The binder covered a mixed surface on its target, a Nuc-deoxyri-tr2 domain-containing protein from Dothideomycetes. Two helical stretches and the nearby loops presented a small hydrophobic patch, bordered by both acidic and basic side chains.

Target sequence: MDRACRPLSTTTANMSQQTSTSARAIIHKPPHKPDVESPSVILYGGMPTDPEKDWRADLSASLSDLPIAILDPTCDAWDSTWIEDISFQPFKDQVKWEMDHAGIADVIVFHFGGKTDQPITLLELGLYAHTGKAVVCCQEEFSKKGNVQIVCEKYEIAMCDTVEELKREVGERLVAKLPRK

The starting design was a 94-residue minibinder: GRENLSPEEQAEEAAEMARDIAEEMGDEDPALIEALRAILLEEGVPIDAEDLRDRMDEFWEEQGYSEEERADRLADLARAYYRARRRRRARRAQ

Predicted structure:
């Protein structure tokens, strides 16, 4: 079992492309399972239809100068030909990564966009609403906003109407877990 | 929200936030505090972290800091910004 060889290609790519030098946020993606010792946030939600309105990129940029970990389940290897069934190992591995890292994360973000159904994001909210780690951003046009509102009320989950509010809520929670210098 | 604040209240809020950020950074340089106050007054409180970052990166570049020195200051700024926001929320809750 050679762990030194496994992270080489991924670590090099991530460090050269996604983060600046030391004391900066580090983005982790499937299938890599980092040893996360810093405060962390996992980013559940829909994919953007417009690259200029990519909520994950926006949130990640706002956190970039903090020494925290961003657990981003968006997967470069994912494509539309994947069989979404337990028998298809790459899909199973993806879902397991998402569940394992929700357990590790200090903050779990749920972003609900307008004009989408997002059944997996709803399932994930149901799985983790009780944890005390959830922050929800839900656009007014989301088809199931009413159900999300009631779940958030029941579990005392912060709901944000805008990505700007989400950035501030997440940042404050992550910094609260950083040691004071 | 903050839509009902008078210009005087907005100026006091910007000044308070600037001092809180500088305190969290452990830096009492009057030039730093004034730069923060001016940016916050112009952009408003709350300001997006990346907007504050970009404005302060420019300020430190004009002060002659190297890229490495600015990266360290930007990391301190990011922590200080969110800690100052938490302190303000705590004061409102009391």
């Amino acid at each position: 079992m050679d762990r030194a060889c496994r992270p080489l290609s991924t670590t090099t790519a991530n460090m050269s492309q996604q983060t600046s030098t030391s004391a900066r946020a580090i983005i982790h993606k499937p299938p890599h399972k980092p040893d996360v010792e810093s405060p962390s946030v996992i980013l559940y939600g829909g994919m953007p239809t417009d690259p200029e309105k990519d909520w994950r990129a926006d949130l990640s940029a706002s956190l970039s100068d903090l020494p925290i970990a961003i657990l981003d389940p968006t997967c470069d290897a994912w494509d539309s030909t994947w069989i979404e069934d337990i028998s298809f190992q790459p899909f199973k591995d993806q879902v397991k990564w998402e569940m394992d890292h929700a357990g590790i994360a200090d903050v779990i973000v749920f972003h609900f966009g307008g004009k989408t159904d997002q059944p997996i994001t709803l399932l994930e909210l149901g799985l983790y609403a009780h944890t005390g780690k959830a922050v929800v951003c839900c656009q007014e046009e989301f088809s199931k906003k009413g159900n999300v509102q009631i779940v958030c009320e029941k579990y005392e989950i912060a709901m944000c109407d805008t990505v700007e509010e989400l950035k501030r809520e997440v940042g404050e929670r992550l910094v609260a877990k950083l040691p004071r210098k | 929200g903050r839509e009902n604040l008078s210009p005087e209240e907005q100026a006091e809020e910007a000044a308070e936030m600037a001092r809180d950020i500088a305190e969290e950074m452990g830096d009492e340089d009057p030039a730093l505090i004034e730069a923060l106050r001016a940016i916050l007054l112009e952009e408003g409180v709350p300001i997006d972290a990346e907007d504050l970052r970009d404005r302060m990166d420019e300020f430190w570049e004009e002060q002659g800091y190297s890229e490495e020195e600015r990266a360290d200051r930007l990391a301190d700024l990011a922590r200080a910004y969110y800690r100052a926001r938490r302190r303000r929320r705590a004061r409102r809750a009391q």

It faced the target mainly through its fourth helix, with further contacts from its first and third helices and a loop. Each candidate carried one edit to the baseline, meaning the best design up to that point. All structures and binding changes here came from a computational assessment of predicted interfaces, and none was measured.

## Candidate 1: Arg85Lys

Arg85, on the binder's fourth helix, lay against target Arg168 and Glu172 and formed a salt bridge with the latter. The predicted verdict on Arg85Lys was sharply reduced binding, and the edit was dropped. The variant could not be placed reliably on the target. Since lysine kept the charge, arginine's reach or its flat guanidinium group probably mattered.

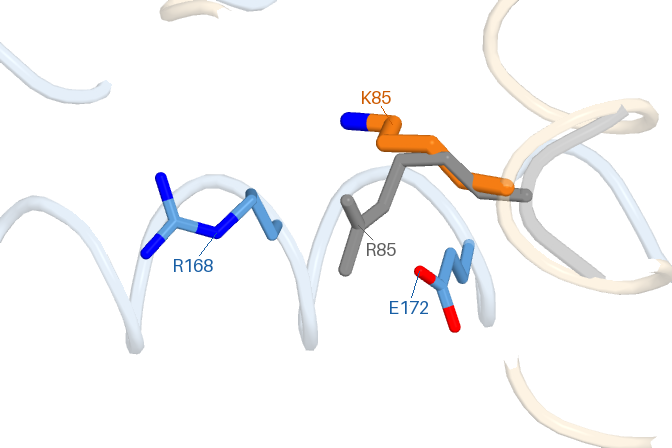
Arg85Lys laid onto the baseline's pose, with the old side chain gray, the new one orange, and target Arg168 and Glu172 blue. Only one of the repeated predictions is pictured each time, with dashes for its possible hydrogen bonds; only those that persist from model to model count as bonds in the text.

## Candidate 2: Arg86His

Next along the helix, binder Arg86 rested on target Glu172 and Ala176. Under Arg86His, modelled binding was severely impaired, so the baseline stood. No dependable complex emerged to explain this, though a rigid imidazole ring may have fitted poorly against the target helix.

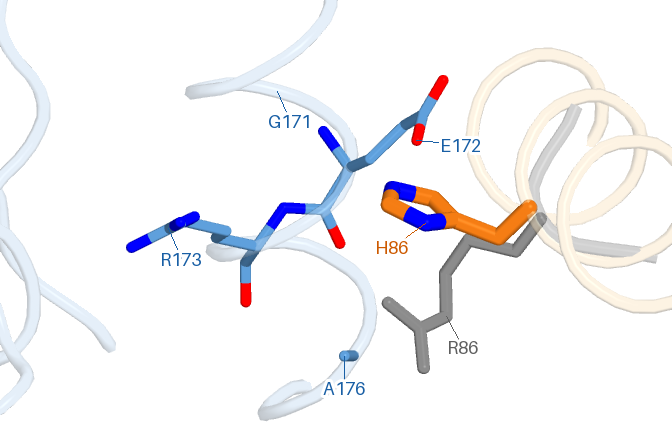
Arg86His on the baseline's pose, near target Glu172 and Ala176.

## Candidate 3: Arg53Lys

On the binder's third helix, Arg53 paired with target Asp65 while sitting close to the like charge of target Arg24. Arg53Lys amounted to a predicted downgrade and was set aside. Its binding geometry was uncertain, but the shorter lysine plausibly engaged the aspartate less well.

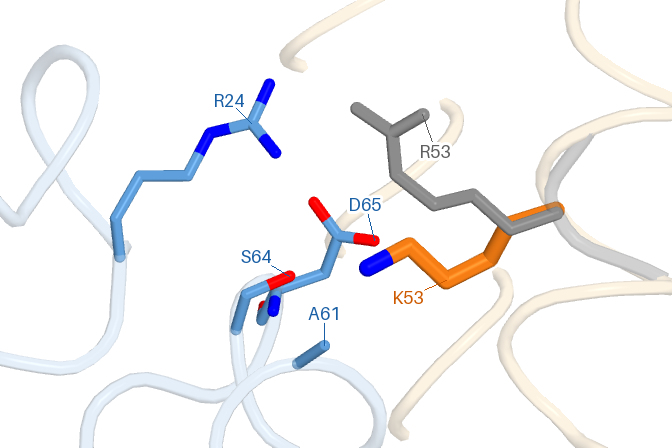
Arg53Lys on the baseline's pose, with target Arg24 and Asp65.

## Candidate 4: Tyr82Lys

Tyr82, on the binder's fourth helix, nestled among target Leu66, Gly171, Glu172 and Val175. The Tyr82Lys variant was expected to bind far more weakly than the baseline and was discarded. It gave no trustworthy pose. A glycine leaves room on a helix surface for a ring to lie flat, and a flexible, charged chain was probably a poor substitute there.

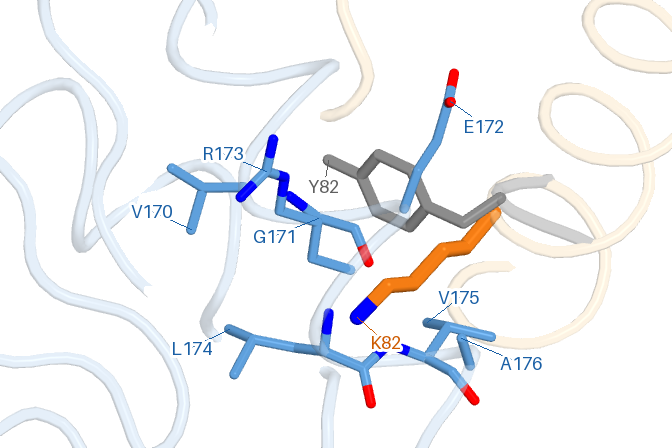
Tyr82Lys on the baseline's pose, beside target Gly171, Glu172 and Val175.

## Candidate 5: Asp48His

From a binder loop, Asp48 made a salt bridge to target Arg168, with target Glu164 nearby. Predicted affinity for Asp48His was badly compromised, and the aspartate stayed. The new contacts could not be established, but a mostly neutral histidine would be unlikely to replace that charge pair.

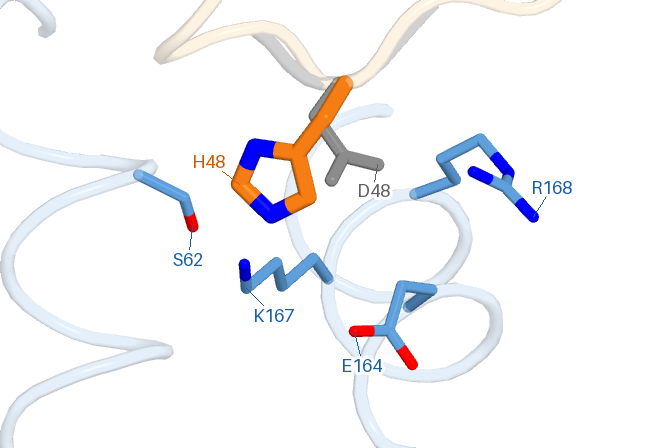
Asp48His on the baseline's pose, with target Glu164, Lys167 and Arg168.

## Candidate 6: Asp76Lys

Asp76, on the binder's fourth helix, paired with target Lys181. For Asp76Lys, the computed verdict was a large loss of binding, leaving the starting design as the baseline. There was no credible arrangement to inspect. Putting a positive charge near the target's basic C-terminus may have cost more than losing the salt bridge itself.

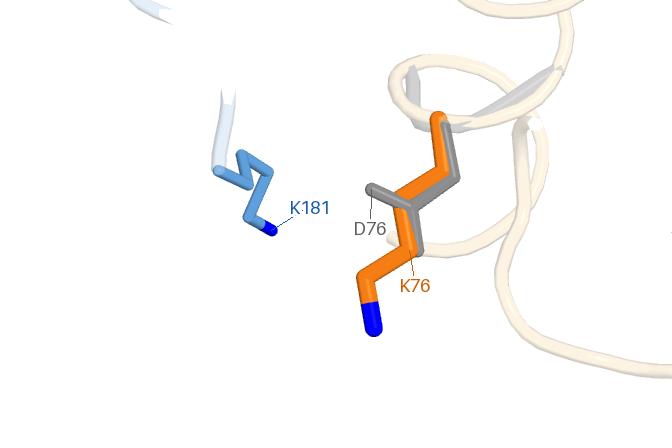
Asp76Lys on the baseline's pose, near target Lys181.

## Candidate 7: Ala49Phe

Ala49, on the binder's third helix, only grazed target Ser62. With Ala49Phe, predicted binding improved, and this candidate became the baseline. The phenylalanine packed against target Asp65, while binder Pro46 lost its contact with target Arg168. The larger side chain presumably covered surface that a methyl group could not reach.

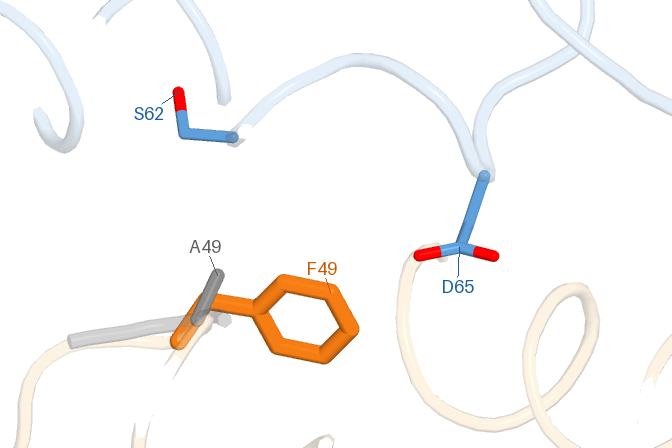
Ala49Phe with target Ser62 and Asp65.

## Candidate 8: Arg86Ala

Arg86Ala cut back the binder side chain that lay on target Glu172 and Ala176. It came out as an upgrade to modelled binding and was carried forward alongside Phe49. The alanine just brushed Glu172, and binder Arg79 gained a hydrogen bond to the backbone of target Pro179. Taken with the histidine result, this suggested that arginine was dispensable here and that a small, helix-favoring residue let the surfaces settle together better than a ring did.

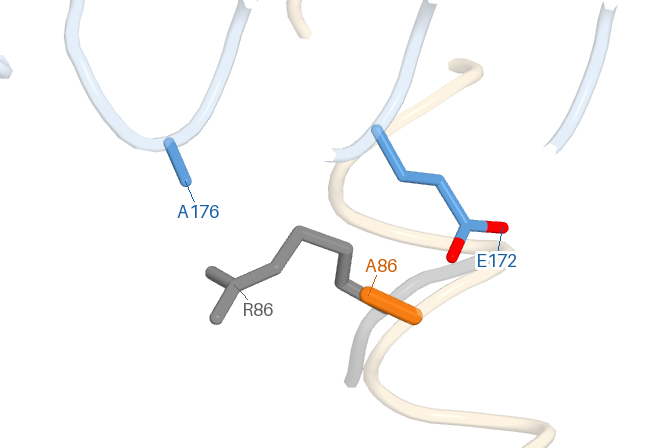
Arg86Ala with target Glu172 and Ala176.

## Candidate 9: Phe49Thr

Phe49Thr replaced the binder ring resting on target Asp65 with a small polar group. Binding was expected to be weaker than the baseline's, so phenylalanine was retained. Threonine lay against target Ser62 instead. Binder Glu50 lost its contacts with target Ser62 and Lys167, binder Asp48 picked up the bridge to Lys167, and binder Arg79 lost its hydrogen bond to target Pro179. The ring may therefore have helped seat the wider interface.

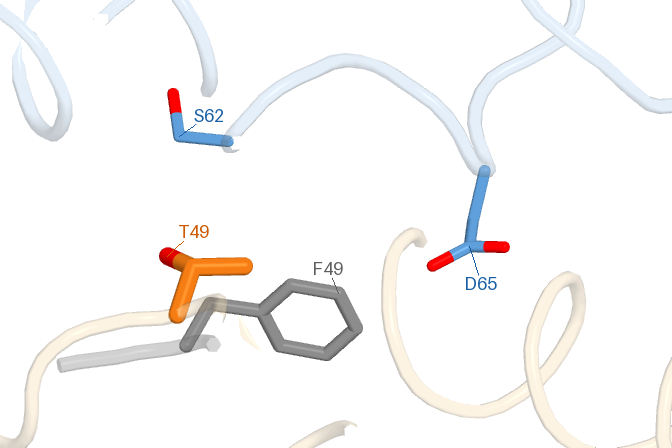
Phe49Thr with target Ser62 and Asp65.

## Candidate 10: Tyr82Asp

Tyr82Asp put a short acid where the binder's tyrosine met target Leu66, Gly171, Glu172 and Val175. Computed affinity was heavily compromised, and the edit was rejected. As with lysine, no convincing complex was predicted. The failure of both charges pointed to a need for the ring's packing, and repulsion from Glu172 may have added to the cost.

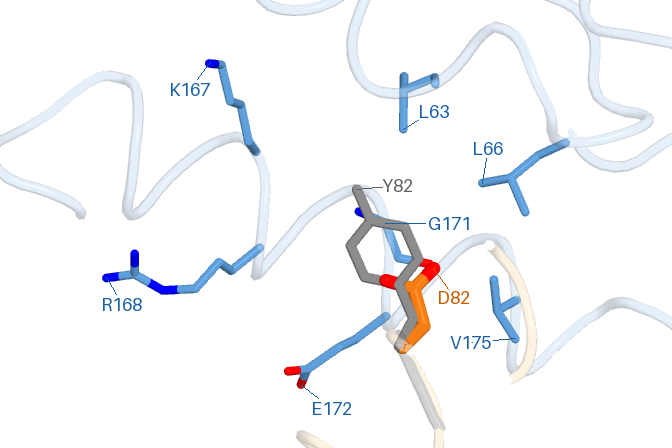
Tyr82Asp on the baseline's pose, among target Leu66, Gly171, Glu172 and Val175.

## Candidate 11: Arg79Ile

In this baseline, Arg79 on the binder's fourth helix touched target Leu178 and hydrogen-bonded to the backbone of target Pro179. The verdict on Arg79Ile was a large predicted gain in binding, and it joined Phe49 and Ala86 in the baseline. Isoleucine packed against both Pro67 and Leu178 of the target. Binder Asp76 gave up its bridge to target Lys181, and binder Arg83 its hydrogen bond to the Leu178 backbone. Matching a hydrophobic patch with a hydrophobic side chain apparently outweighed those polar links.

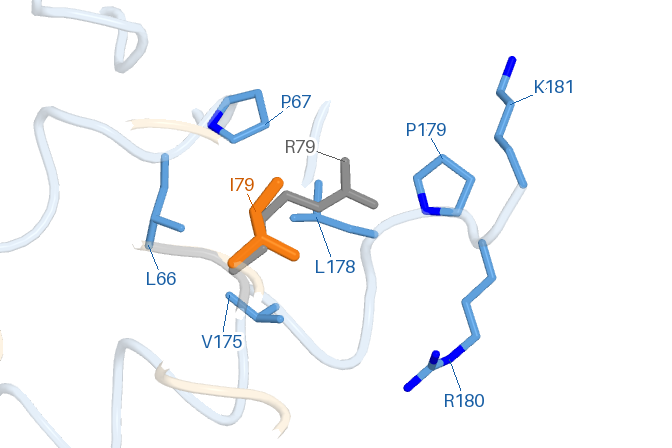
Arg79Ile with target Pro67, Leu178 and Pro179.

## Candidate 12: Asn4Glu

Asn4 sat in a loop near the binder's N-terminus and made no persistent contact with the target. Under Asn4Glu, predicted binding was essentially preserved, and the baseline was unchanged. The glutamate also stayed clear of the target, which likely explained the indifference. Elsewhere, binder Ala75 came against target Arg24 without evident benefit.

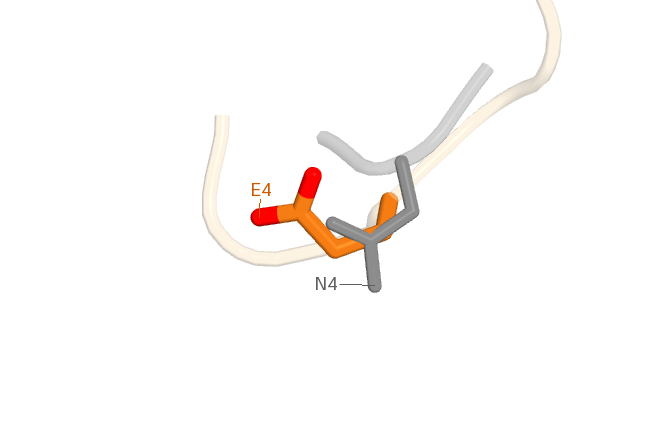
Asn4Glu, with no target residue near enough to be drawn.

## Candidate 13: Arg53Tyr

Binder Arg53 now hydrogen-bonded to target Ser22, besides lying against target Asp65 and forming a salt bridge with it. Arg53Tyr was a downgrade to computed binding and was not kept. Tyrosine still packed against Asp65 but made neither polar interaction. With lysine also disfavored, the site seemed to want the guanidinium's combination of charge, reach and hydrogen bonding.

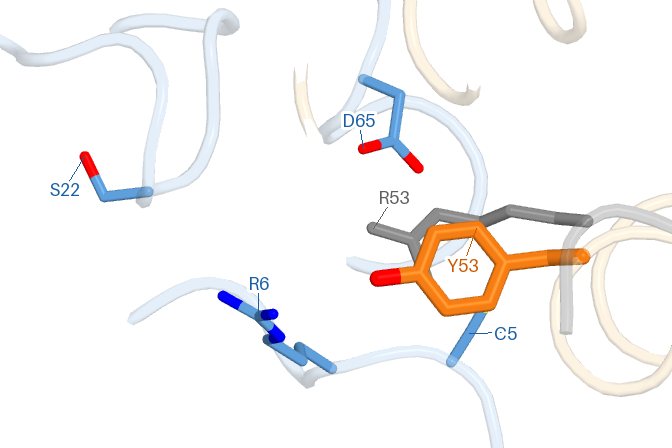
Arg53Tyr with target Ser22 and Asp65.

## Candidate 14: Ile79Val

Ile79Val took one carbon from the binder side chain touching target Pro67 and Leu178. The variant was expected to bind about on par with the baseline, which kept its isoleucine. Valine held on to Leu178 but no longer packed against Pro67, suggesting that branched, nonpolar character mattered more than exact size.

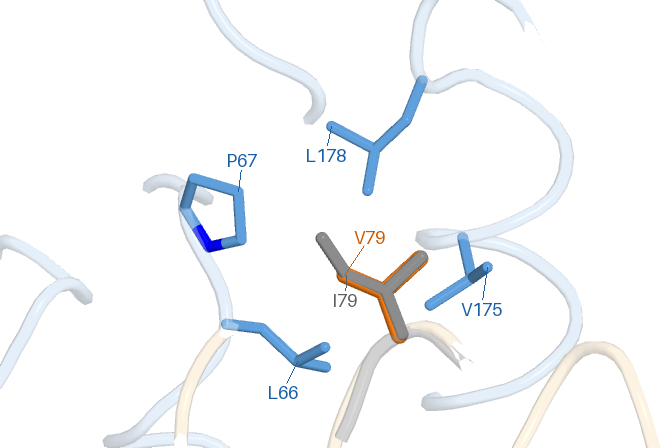
Ile79Val with target Pro67 and Leu178.

## Candidate 15: Ala71Glu

Ala71, early in the binder's fourth helix, sat against target Ser22. Predicted affinity for Ala71Glu was about unaltered, and the edit was not adopted. The glutamate made only glancing contact with target Arg24 and formed no salt bridge. This edge of the interface was probably open enough to tolerate either residue.

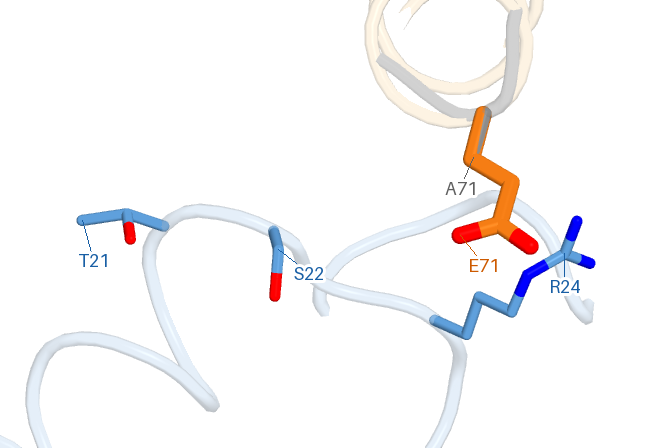
Ala71Glu with target Thr21, Ser22 and Arg24.

## Candidate 16: Glu50Trp

Glu50, on the binder's third helix, touched target Ser62 and bridged to target Lys167, despite the target's nearby Asp58 and Glu164. The modelled verdict on Glu50Trp was reduced binding, so glutamate remained. Tryptophan lay across target Ala61 and Ser62, and binder Arg85 gained packing against target Glu172. Those contacts apparently did not repay the loss of the charge pair.

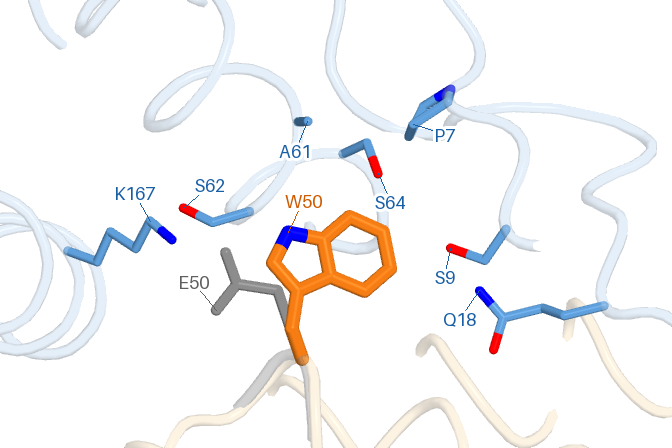
Glu50Trp, with the old binder laid onto the new pose, near target Ala61, Ser62 and Lys167.

## Candidate 17: Glu67Asp

Near the start of the binder's fourth helix, Glu67 scarcely reached target Thr21. Computed binding was roughly preserved under Glu67Asp, and the baseline stood. The shorter aspartate had no lasting target contact, while binder Ala75 again met target Arg24. The original touch presumably contributed little.

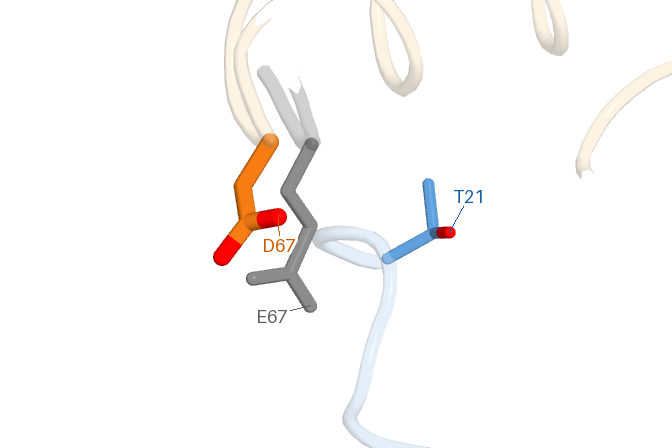
Glu67Asp with target Thr21.

## Candidate 18: Arg85Tyr

Binder Arg85 still lay along target Arg168 and bridged to target Glu172. Arg85Tyr registered as a predicted downgrade and was left out. The tyrosine merely skimmed Glu172, keeping neither the packing nor the salt bridge. Since neither lysine's charge nor tyrosine's flat ring had sufficed, the position probably drew on both features of arginine.

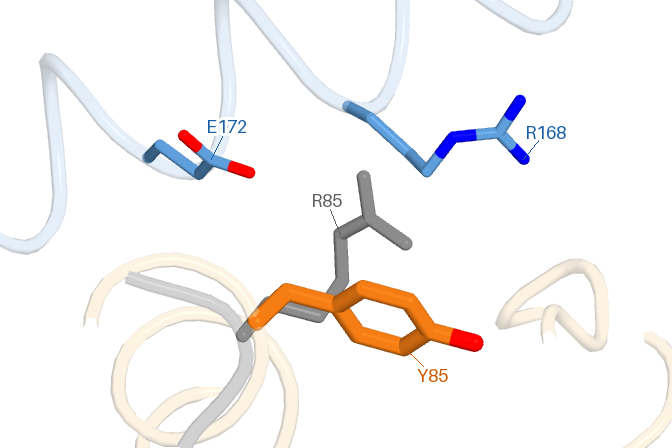
Arg85Tyr with target Arg168 and Glu172.

## The best design and what the target wants

Candidate 11, carrying Ala49Phe, Arg79Ile and Arg86Ala, ranked highest. Its interface was confidently modelled, and its predicted binding was far better than the starting design's.

Final sequence: GRENLSPEEQAEEAAEMARDIAEEMGDEDPALIEALRAILLEEGVPIDFEDLRDRMDEFWEEQGYSEEERADRLADLAIAYYRARARRRARRAQ

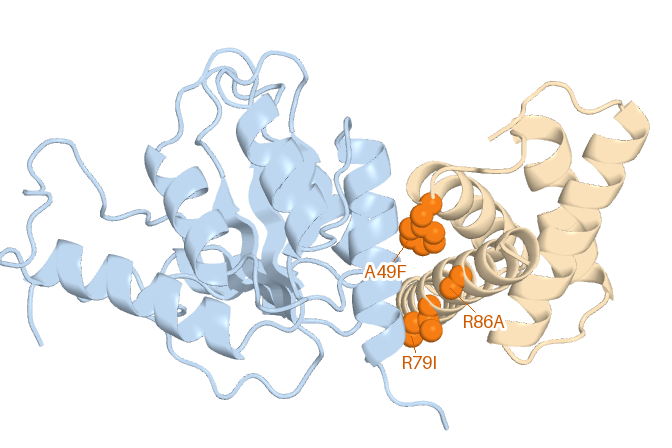
The whole final complex, with the target pale blue, the binder pale orange and the side chains that differ from the start as orange spheres.

The predictions favored a hydrophobic center on the binder's fourth helix. That meant a tyrosine ring at position 82, over target Leu66, Gly171 and Val175, and a branched nonpolar residue at 79, either isoleucine or valine, against target Leu178. Alanine did best at binder position 86. Phenylalanine did best at 49, although it was not among the main contacts of the final model, so the source of its advantage remained uncertain.

Around that center, the predictions favored specific charge pairs: binder Asp48 and Glu50 with target Arg168 and Lys167, and binder Arg53 and Arg85 with target Asp65 and Glu172, respectively. Binder Glu24, Asp72 and Arg89 also formed salt bridges, but no edit tested them. The edits at peripheral binder positions 4, 67 and 71 made little predicted difference.

On the same computed evidence, the things to avoid in the binder were a charged residue at 82, lysine at 76, histidine at 86, threonine at 49, and rings in place of the paired charges. Even lysine was a poor stand-in for the arginines at 53 and 85.